User: What surface of the target does this antibody cover?

Expert: The antibody Fv lies across several strands and neighbouring loops of a polymer-forming cytoskeletal protein from Oceanidesulfovibrio, a surface mixing hydrophobic side chains, charged groups and exposed backbone. Every structure and every shift in binding here is computed, with no measurement to confirm it.

User: Here are the sequences, numbered sequentially along each chain rather than by an antibody scheme.

Target: MAVKNDIHAFLGTGTSFEGTLRFQGMVRIDSKFEGTVESEGMLVLGEKAHIKGSVTVGQLVSAGTVDGELVATVSATLQKGSLFLGTLTTPTINMEEGARFEGRVIMNKEKPSDPVRPVSPGEGGDAFSSKEKKSWFKR

Starting design: VH: EVKLEESGGGLVQPGGSMKLSCVASGFSIKDKFMNWVRQSPEKGLDWVAEIFKINSNTVTHYAESVKGRFTISRDDSKNSVYLQMNNLRPEDTGIYYCTPFQDYPDYWGQGTLVTVSA VL: DVVMTQTPLSLPVSLGDQASISCRSSQSLLLTNGDNYLHWFLQKPGQSPKLLIYKASNRASGVPERFSGSGSGTDFTLKISRVEAEDLGVYFCSQSVTYRYTFGGGTKLEIK

Predicted starting complex, target first:
């Protein structure tokens, strides 16, 4: 169960941070951060936030700018006025009107199986029926 | 059976316009990252444009070499993707493929040839 | 943009030989989910590219076991254990880590 609704840190406007941020619960960032963010909790980015680097969180709610790789293991919400540059991996994405996205979306949805794609079947084989789960975050 | 049929290619003079179509069958494009990729002897395989949806929002991406000149669009009710090409240049010459994509381009149509020549 | 460099450009072989094709990228193709977003395609004369290997090492449906992919990060290899006539053509690698997809220049596998 995720712990929510308690702000564990607030990185306010006019500040700039570099390094690794690890947390539980919720962190709000309204400033520039460059580096790595690791959490199972919730990251909230204000309109002036600019995150550059690698982020793994449970939930993302962004009105700011993300530039890099972000994994949201539960969900990502891109609010009006936000900008996402780079790669977003998440099973659930909510994009509000007025959000901008310039990047890749990788959705790790559970499918019934890796589909029996009606690809041109390989010239030498049967369709696979294998069920290959993607690594959820293979460390 | 998955099929992708590109059409609309041909010969055009520099500065001209052309619209390519891609009709998919055997799958729905609405949940796919639909792409145009072109191929020429000079440049090899060269990604052109992408269109997909997040919720109700349409997202488009363009290669820098075509931005402002090309427009990708889709019609989900016709299961079709289009590429409007304006102000064509000789460098745009190639075979244009339509390909759905989710992690990797796993199906390719047969392509339609675009020749931009005086 | 991510530059994809394939070697060799041409690979003459005899049927039954092992073939090995290299692909290098200008940046890592490994994402934090543990997958490498590097793919291999074969284009036979007069045909469109067809997927062989996705995510570095996974054979696409119907691809014979003689094809294998390996590597991680920036260095990847496609191997064909015993080349057959149907394997001839041009092999491409590509990356999908960024939305500006890029491709290697191709390796022509041909009979010497």
């Amino acid at each position: 169960m995720a712990v929510k609704n308690d702000i564990h840190a607030f990185l306010g406007t006019g500040t700039s941070f570099e390094g690794t941020l690890r947390f539980q619960g919720m962190v709000r960032i309204d400033s520039k951060f460059e580096g790595t963010v690791e959490s199972e909790g919730m990251l909230v980015l204000g309109e002036k936030a600019h995150i550059k680097g690698s982020v793994t969180v449970g939930q993302l709610v962004s009105a700011g700018t993300v530039d890099g790789e972000l994994v949201a293991t539960v969900s990502a919400t891109l609010q009006k006025g936000s900008l996402f540059l780079g790669t977003l991996t998440t099973p659930t994405i909510n994009m509000e009107e007025g959000a901008r996205f310039e990047g890749r979306v990788i959705m790790n949805k559970e499918k019934p199986s890796d589909p029996v794609r009606p690809v041109s079947p390989g010239e030498g084989g049967d369709a696979f029926s294998s069920k290959e789960k993607k690594s959820w975050f293979k460390r | 059976e998955v099929k992708l049929e590109e059409s609309g290619g041909g010969l055009v003079q520099p500065g001209g316009s052309m619209k390519l179509s891609c009709v998919a069958s055997g799958f729905s494009i609405k949940d796919k990252f639909m792409n145009w990729v072109r191929q020429s002897p000079e440049k090899g395989l060269d990604w052109v444009a992408e269109i997909f949806k997040i919720n109700s929002n349409t997202v488009t991406h363009y290669a820098e070499s075509v931005k402002g000149r090309f427009t990708i669009s889709r019609d989900d009710s016709k299961n079709s993707v289009y590429l409007q090409m304006n102000n064509l240049r000789p460098e745009d010459t190639g075979i244009y493929y339509c390909t759905p994509f989710q992690d990797y381009p796993d199906y390719w149509g047969q392509g339609t040839l675009v020749t931009v020549s005086a | 943009d991510v530059v994809m460099t394939q070697t060799p450009l041409s690979l003459p072989v005899s049927l039954g030989d092992q073939a090995s094709i290299s692909c290098r990228s200008s940046q890592s193709l490994l994402l934090t989910n543990g997958d490498n977003y590097l793919h291999w395609f074969l284009q036979k004369p007069g045909q469109s590219p067809k997927l062989l290997i996705y995510k570095a090492s996974n054979r696409a449906s119907g691809v014979p076991e003689r094809f294998s992919g390996s590597g991680s990060g920036t260095d990847f290899t496609l191997k064909i254990s015993r080349v057959e006539a149907e394997d001839l053509g041009v092999y491409f690698c590509s990356q999908s880590v960024t939305y500006r997809y890029t491709f290697g220049g191709g390796t022509k596998l041909e009979i010497k």

With this design as the reference, what do light-chain N33F and V97T do?

Expert: The variant ranks far worse. In the reference, light-chain N33 only grazes target E69 and I106, while the backbone of V97 hydrogen-bonds to target T87. The variant has no reliable pose, so contacts cannot explain the drop or assign it to either replacement.

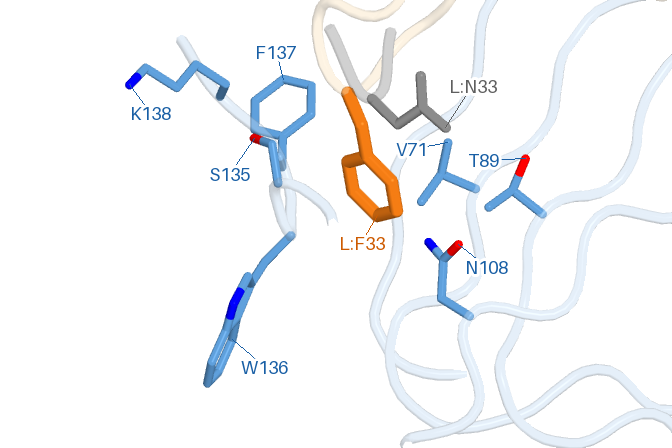
Light-chain N33F is overlaid on the earlier pose near target V71, T89 and N108, with the old side chain gray, the new one orange and target residues blue. Throughout, dashed lines are the polar contacts of just the one model drawn; the text follows the consensus of the predictions, so the two can differ.

User: What about light-chain T32L?

Expert: Computed binding goes up, and this becomes the reference. The threonine in CDR-L1 hydrogen-bonds to target E69 through both side chain and backbone. Leucine keeps the backbone bond and, in a shifted pose, packs against target S54 and V71 as well as E69. The broader nonpolar contact probably outweighs the lost hydrogen bond.

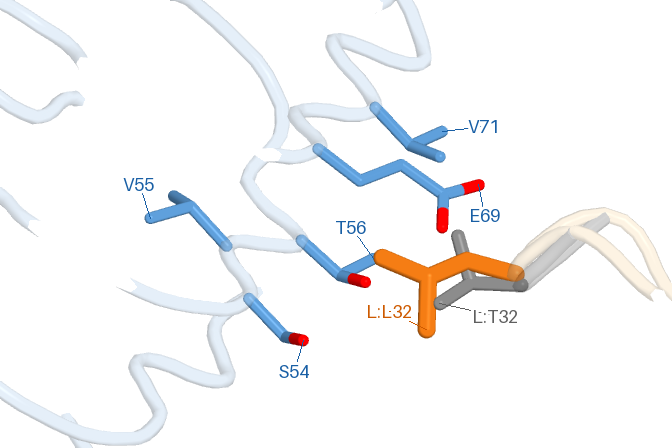
Light-chain T32L is shown with target S54, E69 and V71, the old binder overlaid on the new pose.

User: And light-chain L32N with S96D?

Expert: That is a poorer predicted binder. Asparagine hydrogen-bonds to target S54 and E69 but gives up leucine's contact with V71. Aspartate, in CDR-L3, keeps serine's backbone bond to target R104 and adds a salt bridge. Polar groups must shed water to pair, so these gains may not repay the lost packing, though the two effects cannot be separated.

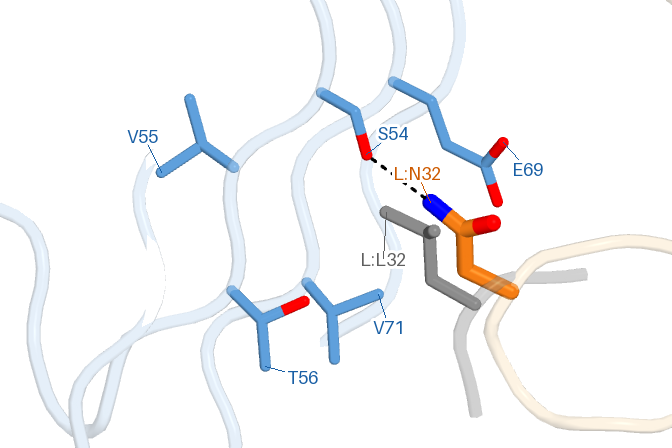
Light-chain L32N is shown with target S54, E69 and V71.

User: How do heavy-chain N55T and light-chain Y54W fare?

Expert: The pair is predicted to be neutral, so the reference stays. Threonine in CDR-H2 preserves asparagine's hydrogen bond to the backbone of target M95 and adds one to N94. Tryptophan, in the light-chain framework, rests against target P112 as tyrosine does. Each appears to take over its predecessor's role.

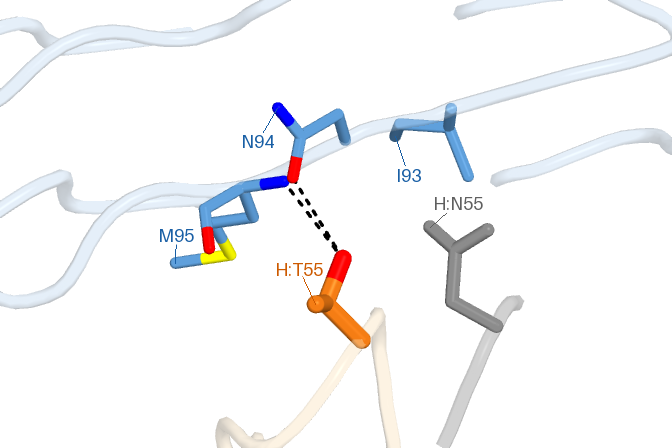
Heavy-chain N55T is shown with target I93, N94 and M95.

User: What happens with heavy-chain N57V and light-chain N33D?

Expert: Together they are predicted to be beneficial, and both enter the reference. Valine gives up asparagine's bond to the target M95 backbone but still packs against that methionine, a natural partner for a nonpolar group. Aspartate turns a glancing contact into a hydrogen bond with target N108. As the pose shifts, heavy-chain I54 reaches target N94 and heavy-chain D103 bonds to the target M107 backbone. Either replacement could drive the gain.

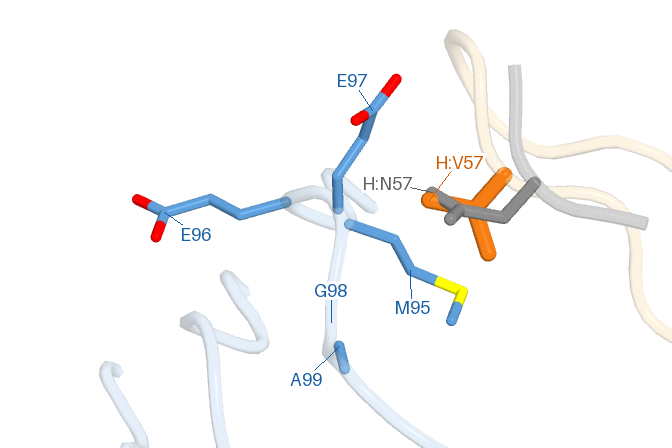
Heavy-chain N57V is shown with target M95, E96 and E97.

User: What of heavy-chain P100M with light-chain V97I?

Expert: This variant ranks better and becomes the reference. Position 100, in CDR-H3, has no lasting target contact with either side chain, and isoleucine keeps valine's backbone bond to target T87. The pose shifts, and heavy-chain D103 and light-chain Y101 actually lose hydrogen bonds to the target. The contacts do not explain the improvement.

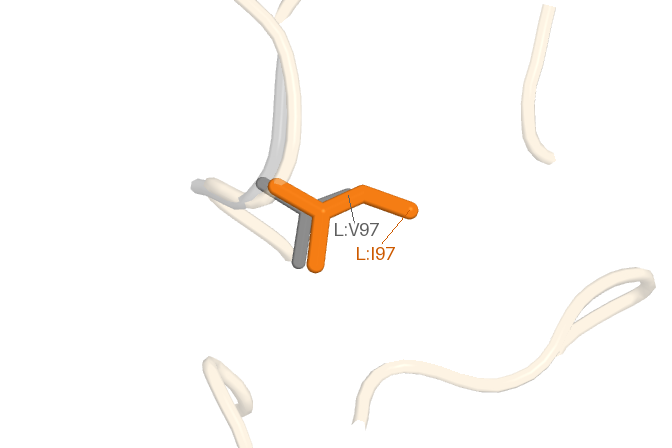
Light-chain V97I is shown, with no target residue close enough to draw.

User: And heavy-chain I54V with light-chain L32S?

Expert: Computed binding goes down sharply. Valine still touches target I93, N94 and M95, but serine contacts only E69, abandoning S54 and V71. Heavy-chain F52 also loses target F101, and light-chain I97 loses its bond to target T87. The result fits a preference for leucine at light-chain 32, although the smaller valine may contribute.

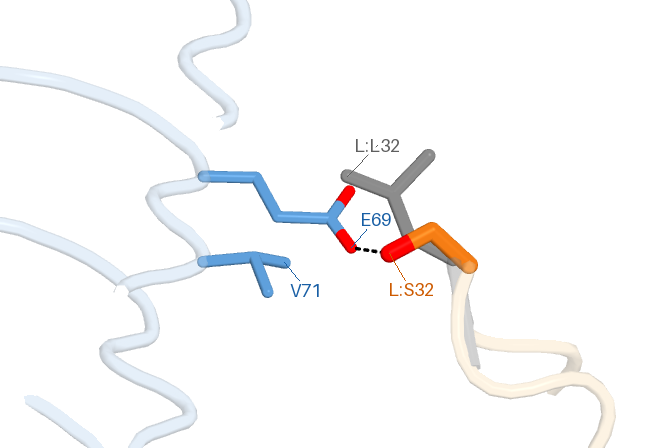
Light-chain L32S is shown with target E69 and V71, the old binder overlaid on the new pose.

User: What do light-chain S61Y and S96H do?

Expert: They are predicted to be harmless but no help, and neither is kept. Tyrosine in CDR-L2 reaches target P115, where serine has no stable contact. Histidine adds packing and another hydrogen bond to target R104, while light-chain Y101 loses its packing there, so this may be merely an exchange. Heavy-chain D103 gains hydrogen bonds too, without lifting the ranking.

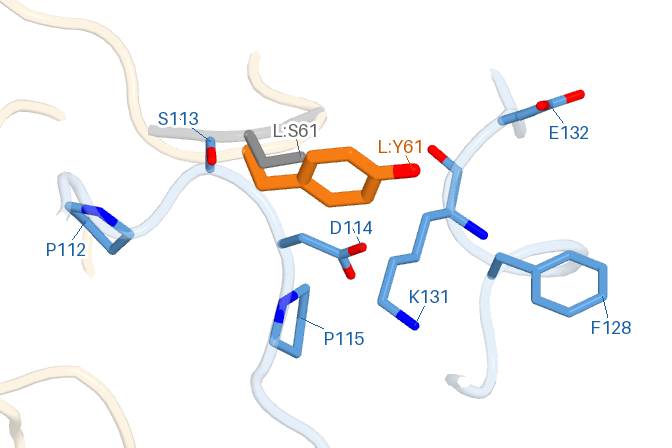
Light-chain S61Y is shown near target P112, D114 and P115, the old binder overlaid on the new pose.

User: How about heavy-chain V59F with light-chain Y99W?

Expert: The combination is predicted to be strongly deleterious. Phenylalanine adds target M95 to valine's contact with F101. Tryptophan stays against target E102 and G103 but lacks tyrosine's hydrogen bond to E102. Meanwhile heavy-chain F52, I54 and V57 lose contact with target V105, N94 and M95 respectively, suggesting that the added bulk displaces neighbouring CDR-H2 residues.

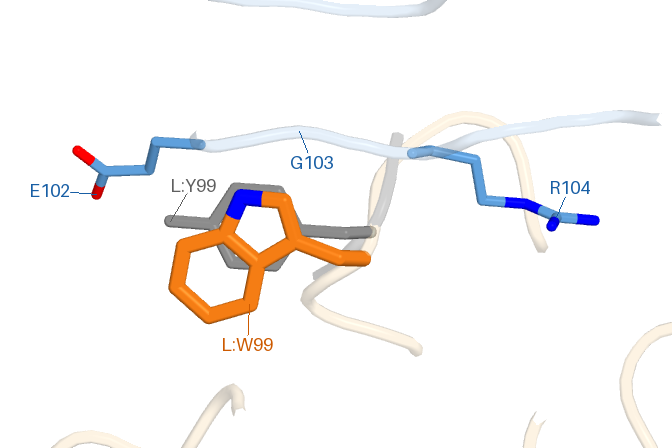
Light-chain Y99W is shown with target E102, G103 and R104.

User: And heavy-chain V59I alone?

Expert: Computed binding is essentially unchanged, and valine stays. Isoleucine touches target M95 as well as F101, while heavy-chain I54 slips off target N94. There seems to be room for one more carbon, but no reward.

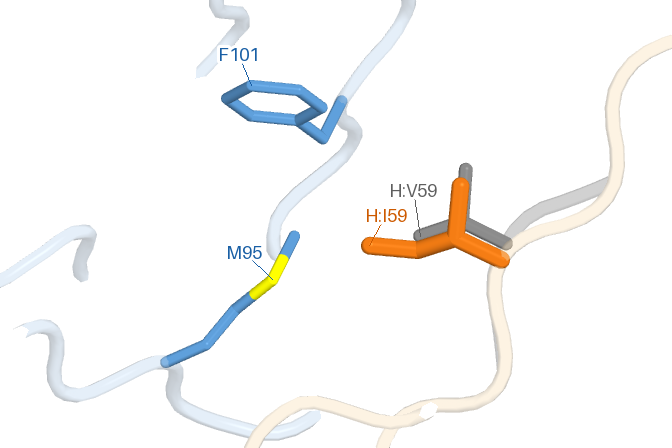
Heavy-chain V59I is shown with target M95 and F101.

User: What about heavy-chain I54D and Y104F?

Expert: This is a much poorer predicted binder. Aspartate bonds to the target M95 backbone but loses isoleucine's packing on I93 and N94, and heavy-chain F52 moves from target F101 and V105 to M95. Either ring at heavy-chain 104 only brushes target P112. A charge in the hydrophobic patch is the likelier cause, though it is not tested alone.

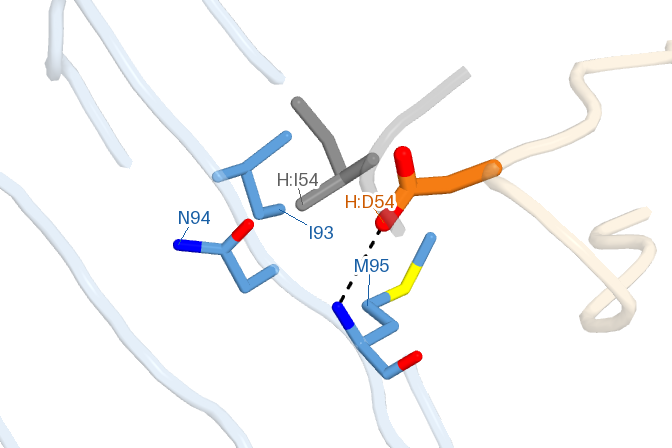
Heavy-chain I54D is shown with target I93, N94 and M95.

User: What does heavy-chain F33A do?

Expert: It is predicted to be very harmful. The phenylalanine in CDR-H1 packs against target V105, whereas alanine makes no lasting contact, and the antibody adopts a different pose. As the only replacement, it suggests that this ring anchors the interface.

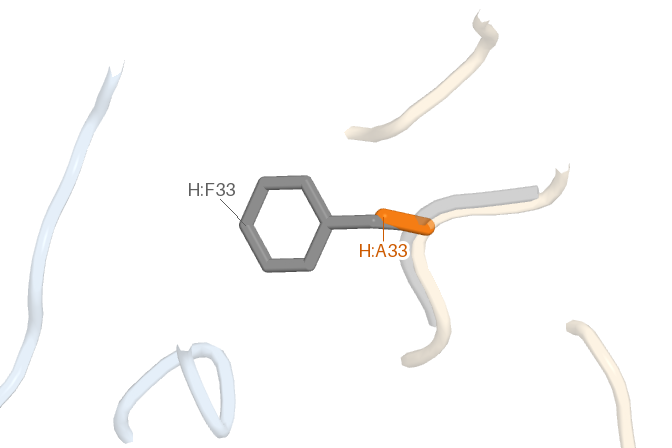
Heavy-chain F33A is shown with the old binder overlaid on the new pose and no target residue close enough to draw.

User: And heavy-chain N55L with light-chain T98V?

Expert: The variant ranks far worse. Leucine cannot make asparagine's side-chain hydrogen bond to the target M95 backbone and only skims N94 and M95. Light-chain 98 has marginal contact with target T87 and R104 either way. Since the neutral variant with heavy-chain T55 keeps that bond, its loss is a plausible cause, though T98V may share the blame.

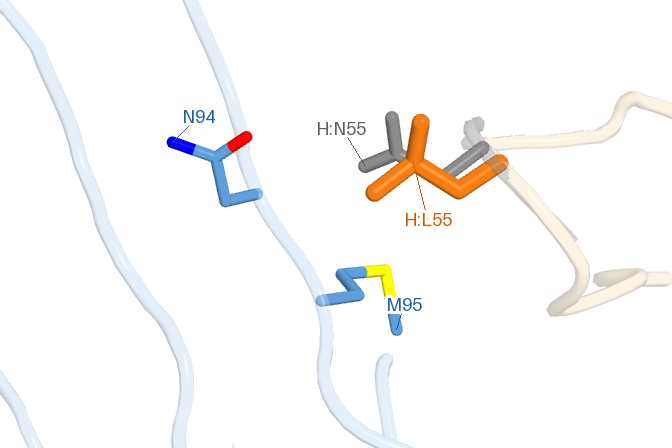
Heavy-chain N55L is shown with target N94 and M95, the old binder overlaid on the new pose.

User: How does light-chain Y99H fare?

Expert: It is predicted to be neutral, so tyrosine remains. Histidine keeps the packing on target E102 and G103 without the hydrogen bond to E102, while heavy-chain D103 gains bonds to target R104 and M107. Tyrosine's bond therefore looks dispensable, and its loss alone is unlikely to explain the drop with V59F and Y99W.

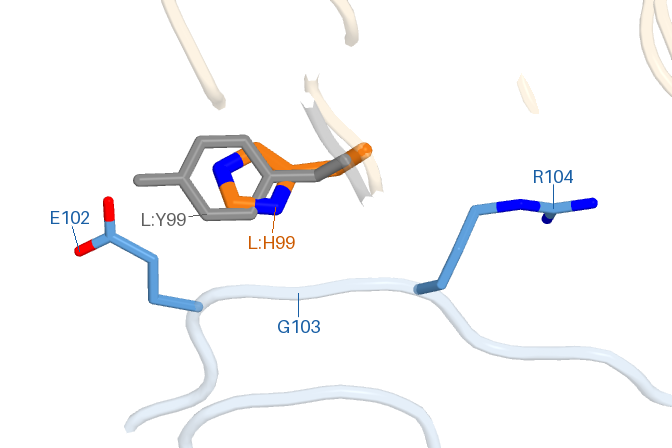
Light-chain Y99H is shown with target E102, G103 and R104.

User: What about light-chain S61K?

Expert: It ranks about level with the reference and is not kept. Like serine, lysine finds no stable partner on the target, so its charge apparently adds nothing.

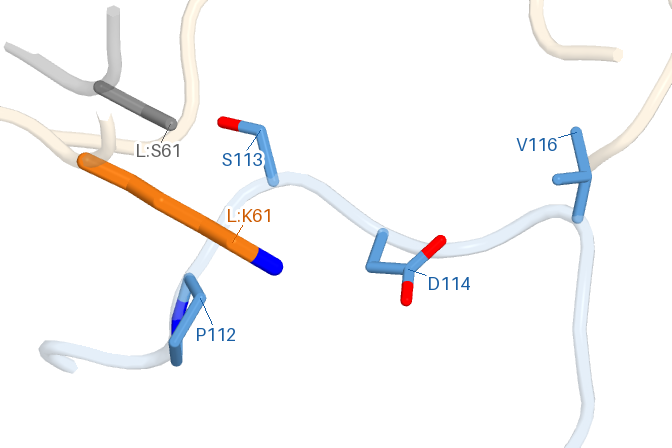
Light-chain S61K is shown near target P112, S113 and D114.

User: And light-chain S61N?

Expert: Computed binding holds steady, and the reference stands. Asparagine just grazes target S113 and D114. With tyrosine and lysine also appearing in neutral variants, this position seems peripheral.

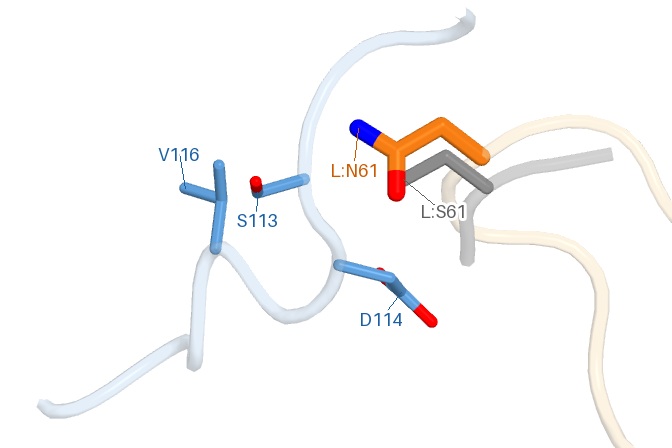
Light-chain S61N is shown near target S113, D114 and V116.

User: What happens with heavy-chain V57A?

Expert: Computed binding goes down, so valine stays. Alanine still touches target M95, but the pose shifts and heavy-chain I54 loses target N94. The neutral V59I variant loses that contact too, so the likelier explanation is that alanine covers less of the methionine.

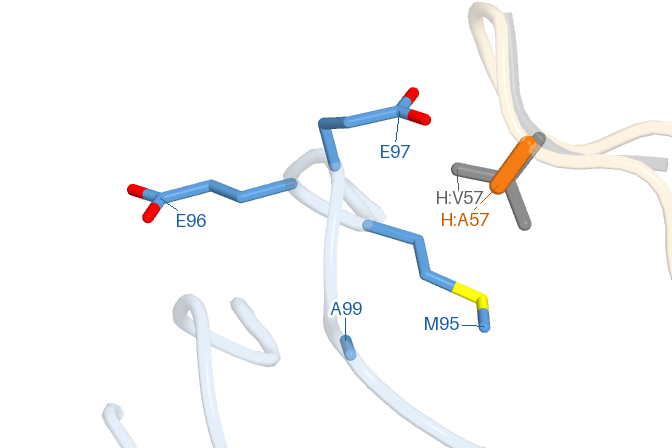
Heavy-chain V57A is shown with target M95, E96 and E97.

User: Which design comes out best overall?

Expert: The one carrying heavy-chain N57V and P100M with light-chain T32L, N33D and V97I. It ranks far better than the start, and its interface is predicted with confidence.

Final design: VH: EVKLEESGGGLVQPGGSMKLSCVASGFSIKDKFMNWVRQSPEKGLDWVAEIFKINSVTVTHYAESVKGRFTISRDDSKNSVYLQMNNLRPEDTGIYYCTMFQDYPDYWGQGTLVTVSA VL: DVVMTQTPLSLPVSLGDQASISCRSSQSLLLLDGDNYLHWFLQKPGQSPKLLIYKASNRASGVPERFSGSGSGTDFTLKISRVEAEDLGVYFCSQSITYRYTFGGGTKLEIK

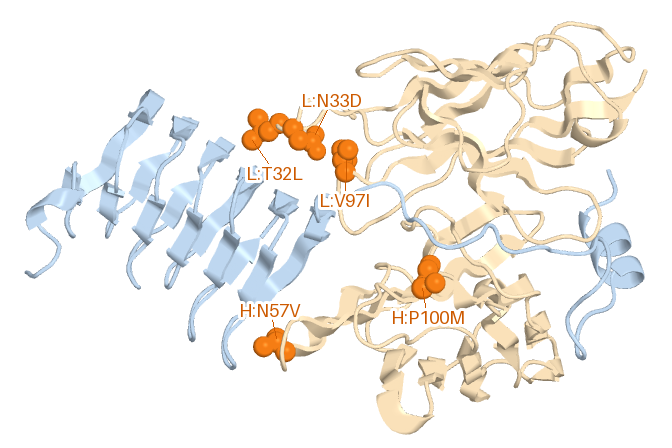
The final complex has the target in pale blue and the binder in pale orange, with side chains that differ from the start as orange spheres.

User: So what does this target want from a binder?

Expert: The predictions favor nonpolar packing supported by backbone hydrogen bonds. Target I93, M95, F101 and V105 are best served by aromatic heavy-chain F33 and F52, with medium aliphatic side chains at heavy-chain 54, 57 and 59. Heavy-chain 55 suits a small polar residue, asparagine or threonine, that bonds to the target M95 backbone.

Light-chain 32 favors leucine against target S54, E69 and V71. The backbones of light-chain 96 and 97 hold target R104 and T87, while tyrosine or histidine at light-chain 99 covers target E102 and G103. Light-chain 61 appears to matter little.

The predictions argue against trimming heavy-chain 33 or 57 to alanine. Less directly, from paired replacements, they disfavor charge at heavy-chain 54, leucine at heavy-chain 55, small polar residues at light-chain 32, and enlarging heavy-chain 59 and light-chain 99 together. Extra hydrogen bonds or a salt bridge are no dependable substitute for lost packing.